Engineer: The target is a TatD family hydrolase from Actinomycetes, with this sequence: MGETGLDYFRTGPEGMAAQERSFRRHIAIAKEHGKALVIHDREAHDDVLRVLAEEGAPETVVFHCYSGDAAMAKICAERGYYMSFAGNVTFKNAQPLRDALAVAPLDLVLVETDAPFLTPAPYRGRPNAPYLIPLTLRAMAEVKGVPEDTLATAVAANTARVFGY

The starting design is a 63-residue minibinder: SFLDYLAKGFPPFLASARRIGDNWHFTFFLREDNGDEVFLFLTVDEHNRLLDESERRRRRRRR

Where does it sit?

Analyst: On a largely nonpolar site that includes the target's helical stretch from P130 to L137, strand residues V111 to T113, and F163 and Y165 at the C-terminus. The binder meets it with its first helix, a loop and a β-sheet. Every structure here is computed, and every effect on binding is a prediction drawn from the modelled interface, not a measurement. Each variant is compared with the reference, the best design up to that point.

Engineer: Rate F2L as a modification to the binder's binding.

Analyst: Neutral, the prediction says, so the reference stays. In the binder's first helix, F2 lies against target T113 and P130. The smaller leucine keeps only P130, which suggests that reaching T113 from here adds little.

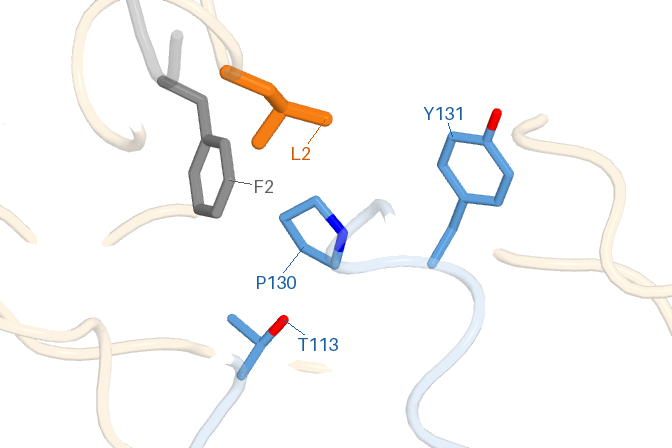
F2L near target T113, P130 and Y131, with the old side chain gray, the new one orange and target residues blue. Throughout, dashed lines are the polar contacts of just the one model drawn; the text counts only contacts that most of the models share.

Engineer: Up, down, or flat: binding after N48F?

Analyst: Predicted flat, and it isn't kept. The binder's loop residue N48 only grazes target Y131, whereas phenylalanine settles against target L132, P134 and L135. That looks like a good hydrophobic match, and the contacts don't explain why it brings no gain.

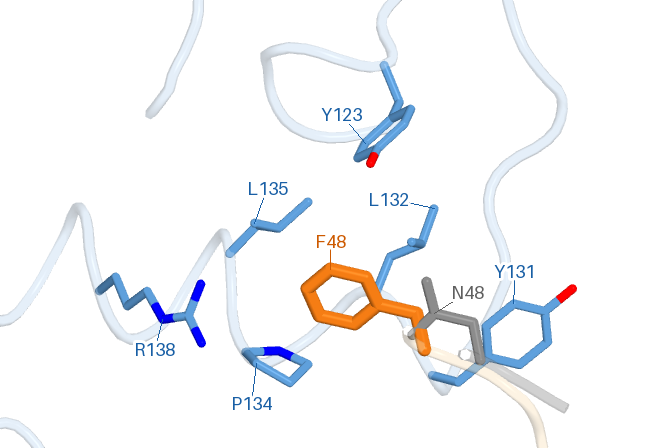
N48F beside target Y131, L132, P134 and L135.

Engineer: What do P12N, F28V and F39H together do to affinity?

Analyst: They lower the predicted affinity and are dropped. In the binder's loop, N12 gains a backbone hydrogen bond with target T113. In the sheet, H39 keeps target Y165, but V28 retains only P130, where phenylalanine also covered I133. Binder R19 also ends up near target R138, a like charge. Lost hydrophobic cover may outweigh the new bond, though the effects can't be separated.

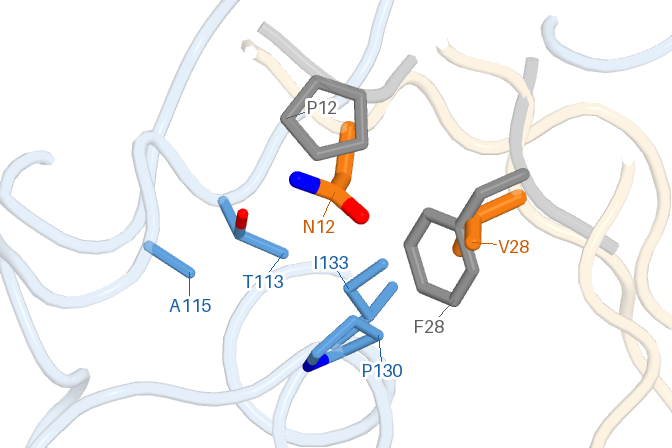
P12N and F28V with target T113, A115, P130 and I133.

Engineer: How do you rate F13N, A17D and F28M together?

Analyst: Very harmful, by prediction, and discarded. No reliable bound structure emerges. In the reference, F13 on the binder's first strand nestles among target V62, S84, E112 and F163, A17 skims L137 and A152, and F28 covers P130 and I133. Putting an amide and a charge against mostly nonpolar surface is a plausible cause, but no single mutation can be blamed.

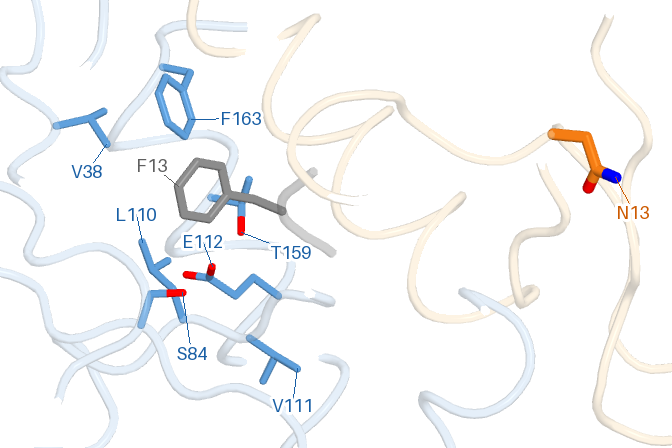
F13N laid onto the earlier design's pose, with target S84, L110, E112 and F163.

Engineer: Does F2M send binding up, down, or leave it flat?

Analyst: Flat in the prediction, so nothing changes hands. Like leucine, methionine holds target P130 and gives up T113. Small gains appear elsewhere, including binder F10 against target F163. Position 2 seems content with several nonpolar side chains.

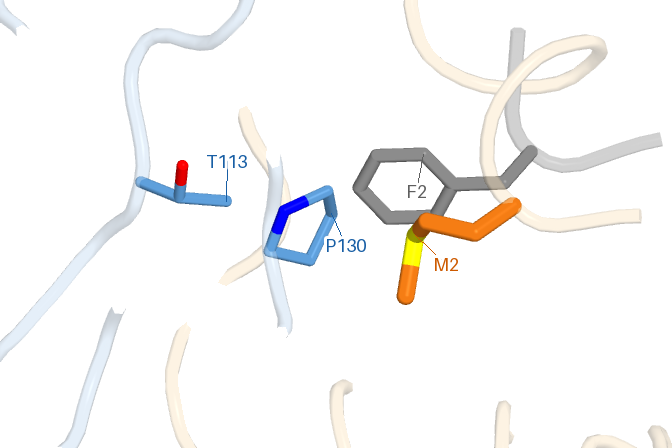
F2M next to target T113 and P130.

Engineer: What happens to affinity with F26D, F28P and R31Y?

Analyst: It is predicted to fall sharply, and the reference stands. All three sit on the binder's second strand, where F26 and F28 cover target P130, I133 and P134, and R31 meets M1 and F163. The variant has no dependable placement, so new contacts can't be read. Aspartate would face a greasy patch, and proline tends to disrupt a strand; either could contribute.

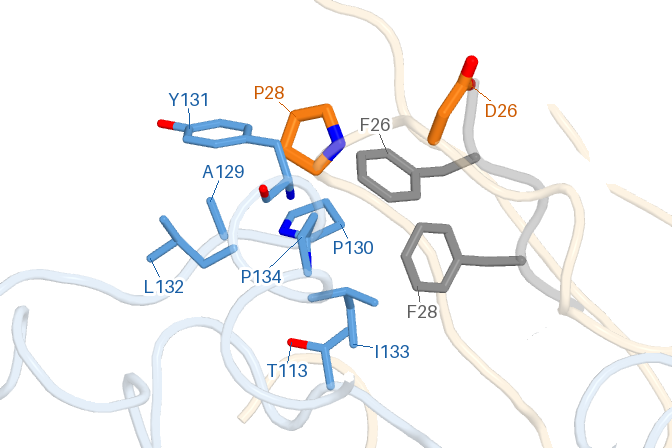
F26D and F28P laid onto the earlier design's pose, with target P130, I133 and P134.

Engineer: Rate the combination P11T, W24E and N48T.

Analyst: Strongly harmful, as modelled, and not adopted. The binder shifts on the target. Its T11 keeps target H64 and adds E112, T48 has no stable contact, and E24 still meets target P134. Replacing a broad indole with a carboxylate against that proline may be costly, although this variant doesn't isolate it.

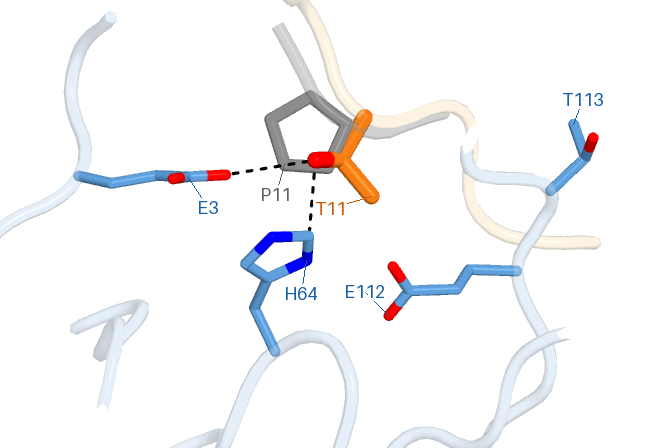
P11T near target E3, H64, E112 and T113.

Engineer: Up, down, or flat after P12I?

Analyst: Up, by prediction, and it becomes the reference. Binder P12 hardly reaches target E112 and T113. Isoleucine rests on T113 and forms a backbone-to-backbone hydrogen bond with it, while neighbouring F13 picks up target L110. Proline has no amide hydrogen to donate, so replacing it probably lets the loop pair with the target's strand. Asparagine made that bond too, in a variant that fared worse, so the bond alone doesn't guarantee a gain.

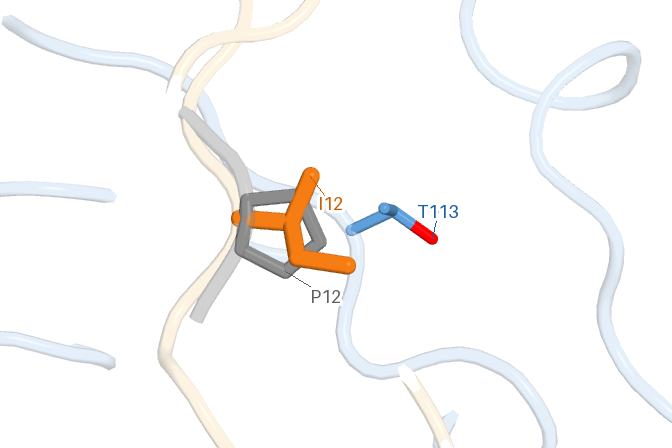
P12I alongside target T113.

Engineer: What do I12V, F13Y and F39L do to affinity?

Analyst: They reduce it in the prediction, so I12 stays. Binder V12 preserves the bond to target T113, and L39 still touches Y165. The clearest change is at binder 13, where tyrosine loses target V62 and L110 and meets E112. Its hydroxyl may fit poorly there, but the other mutations could share the cost.

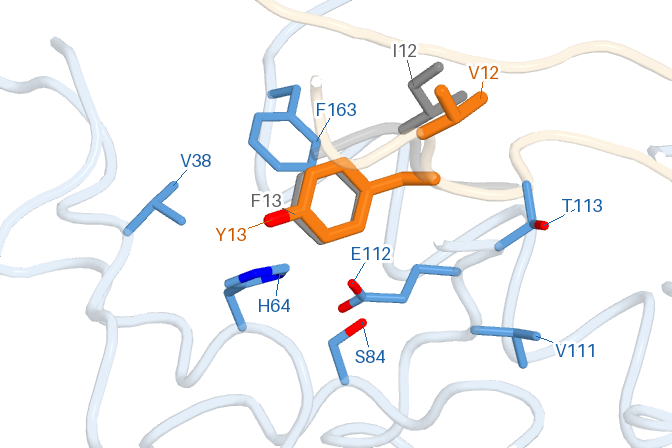
F13Y and I12V with target S84, E112, T113 and F163.

Engineer: How does F13L rate on its own?

Analyst: Harmful, the prediction says, and it is set aside. Leucine keeps target L110 and F163 and touches E112, but no longer reaches V62 or S84. Binder F26 and N48 also lose target Y131. Hydrophobicity alone seems insufficient here; the pocket appears to want the ring's size and shape.

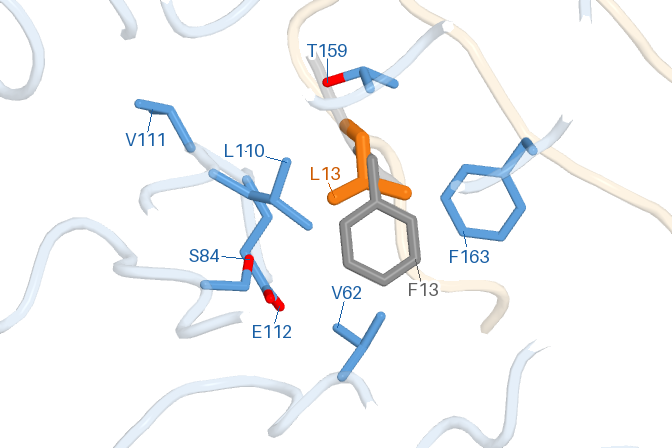
F13L among target V62, S84, L110 and F163.

Engineer: Which way does binding go with R31I, F39I and R58I?

Analyst: Far down, as computed, and none is kept. In the reference, binder R31 hydrogen-bonds to the backbone of target M1 and A36, while F39 and R58 lean on target Y165. I31 touches F163 but can't make those bonds, and I39 and I58 have no lasting contact. This edge of the site probably needs reach and polar groups that isoleucine lacks.

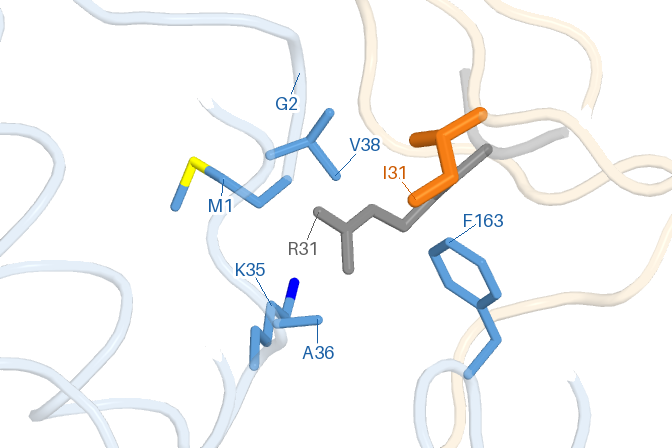
R31I near target M1, A36 and F163.

Engineer: What does V44L do to affinity?

Analyst: Nothing meaningful is predicted, so valine remains. Either residue, on the binder's third strand, lies against target Y131. Binder F2 gains target T113 and F26 loses Y131, suggesting a minor rearrangement with no net benefit.

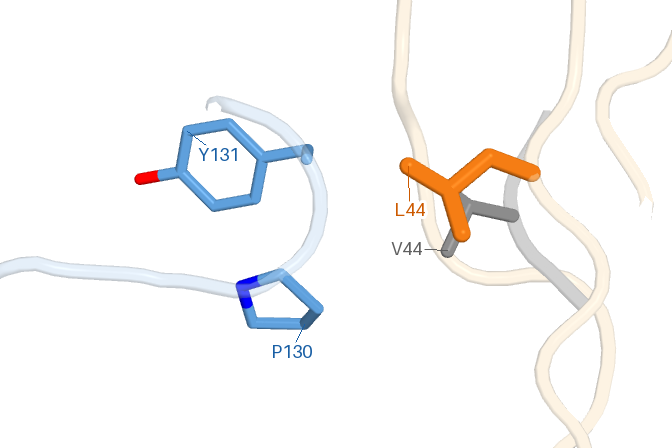
V44L beside target P130 and Y131.

Engineer: Rate L6V.

Analyst: Most likely neutral, by prediction, and the reference holds. From the binder's helix, valine touches target A115 just as leucine does, so the extra length seems unnecessary.

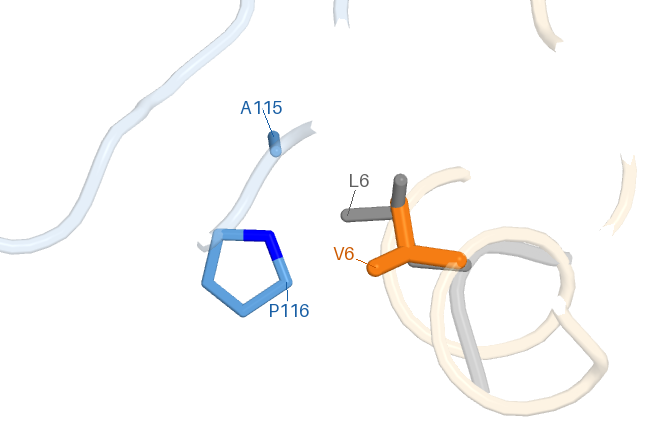
L6V next to target A115 and P116.

Engineer: Up, down, or flat for F13A?

Analyst: Steeply down in the prediction, and rejected. The ring sat among target V62, S84, L110 and F163; alanine merely brushes the surroundings. Binder L14 also loses target I133, and new contacts elsewhere don't compensate. With phenylalanine ahead of leucine and alanine costing far more, filling this pocket looks central to the interface.

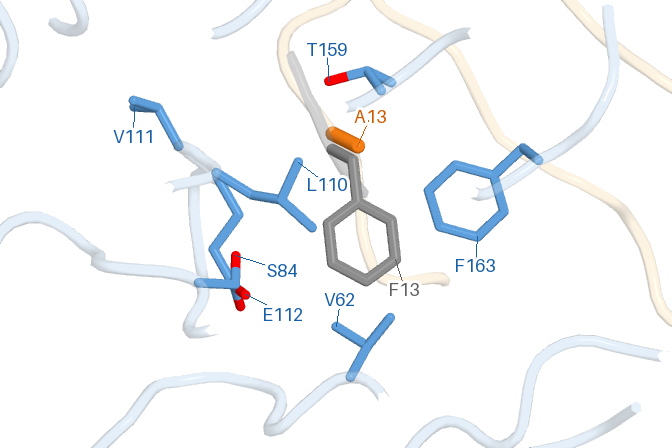
F13A with target V62, S84, L110 and F163.

Engineer: What do V44L, N48F and D52G together do to affinity?

Analyst: Predicted affinity holds steady, and so does the reference. Binder L44 stays on target Y131, and F48 adds P134 to its own Y131 contact. Position 52, on the binder's fourth strand, has no consistent contact before or after. Again, extra bulk around target Y131 seems to buy nothing.

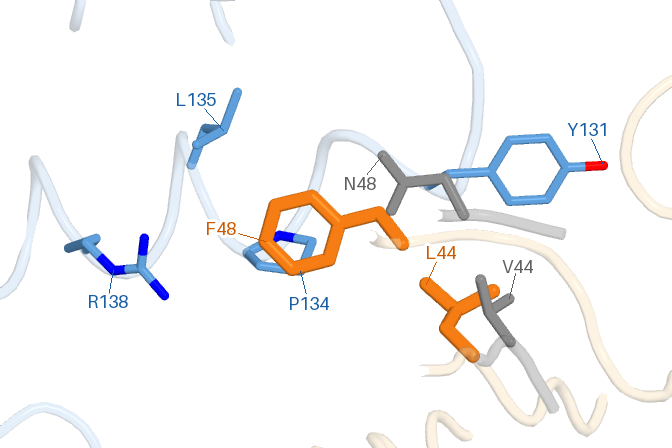
N48F and V44L near target Y131, P134 and L135.

Engineer: How would you rate L14K, A17R and F29N?

Analyst: Severely harmful, as predicted, and not carried forward. No trustworthy complex forms. In the reference, binder L14 makes backbone hydrogen bonds with target V111 and T159, and its side chain meets V111, I133 and L137. Binder A17 lies near L137, and F29 rests on F163 and Y165. Charged and polar replacements probably suit these nonpolar surfaces badly, though their shares are unknown.

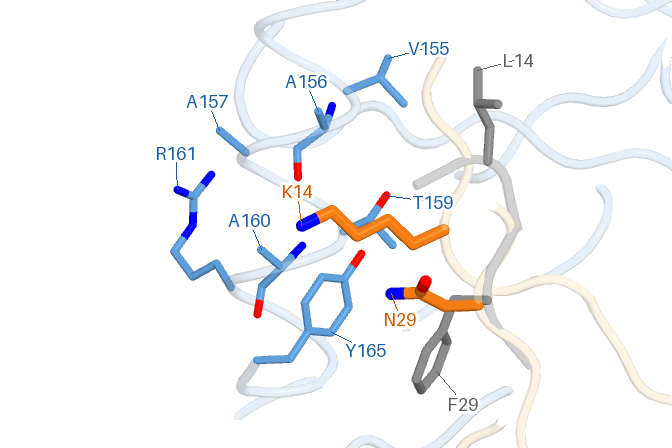
L14K and F29N laid onto the earlier design's pose, with target V155, T159 and Y165.

Engineer: Up, down, or flat with P11L, F26L and E37Q?

Analyst: Predicted up, and this is the new reference. Binder L11 keeps target H64 and adds E3. L26 gives up target Y131 but still covers I133 and P134, while binder F2 picks up Y131. Q37 sheds a negative charge and lightly touches the target's C-terminal residues, F163 to Y165. The gain comes despite binder R19 nearing target R138, F13 losing V62 and L14 losing L137. The credit belongs to the set, since none is tested alone.

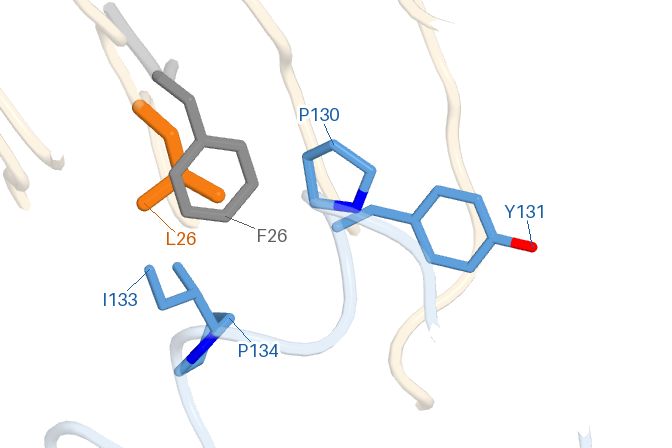
F26L with target P130, Y131, I133 and P134.

Engineer: What does N48F do to affinity on this reference?

Analyst: Nothing appreciable in the prediction, so asparagine stays. Binder N48 now touches target L132, and phenylalanine extends that to P134 and L135. As before, a broader contact from this loop doesn't translate into a better design.

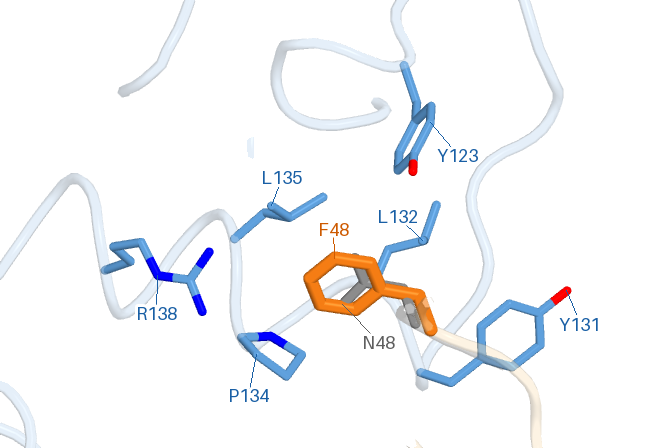
N48F against target L132, P134 and L135.

Engineer: Rate L6A.

Analyst: Neutral, as modelled, and leucine is retained. Alanine loses target P130 and scarcely reaches A115, but binder L3 moves against P130, perhaps compensating. Position 6 appears to carry little of the load.

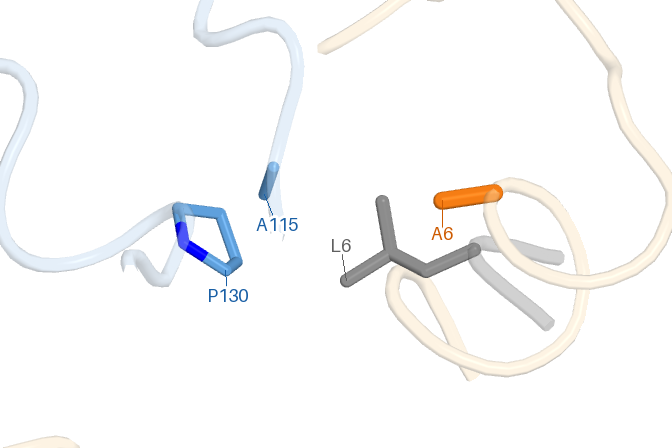
L6A near target A115 and P130.

Engineer: Which design comes out best overall?

Analyst: The one carrying P11L, P12I, F26L and E37Q. It is predicted to bind far better than the start, with a confidently modelled interface: SFLDYLAKGFLIFLASARRIGDNWHLTFFLREDNGDQVFLFLTVDEHNRLLDESERRRRRRRR

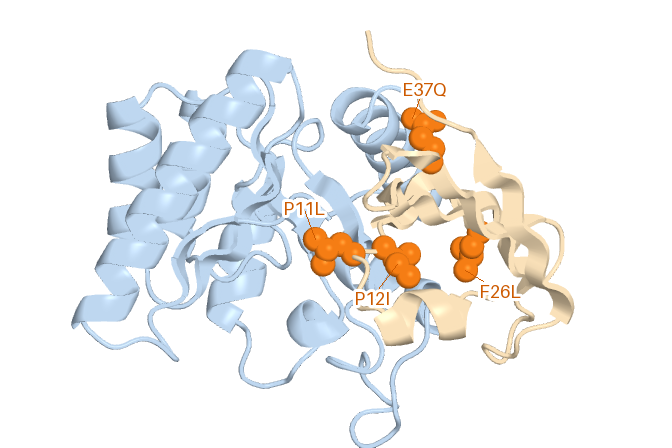
The final complex, with the target pale blue, the binder pale orange and side chains that differ from the start as orange spheres.

Engineer: So what does this target want from a binder?

Analyst: The predictions favor phenylalanine at binder 13, filling the pocket by target S84, L110 and F163. On either side, they favor I12 and L14 pairing through their backbones with target T113 and V111, with no proline at 12.

Evidence from combined mutations is less direct. It favors leucine at binder 11, nonpolar residues at 24, 26 and 28 over target P130, I133 and P134, and aromatic F29 and F39 against the target's C-terminus. R31 supplies a backbone hydrogen bond, with neutral Q37 nearby. Binder positions 2, 6, 44 and 48 tolerate the nonpolar swaps tried but gain nothing from them.

The predictions argue against shrinking F13, putting charged or polar groups on the nonpolar patches, placing proline in the second strand, and stripping the long or aromatic side chains from the edge around target Y165.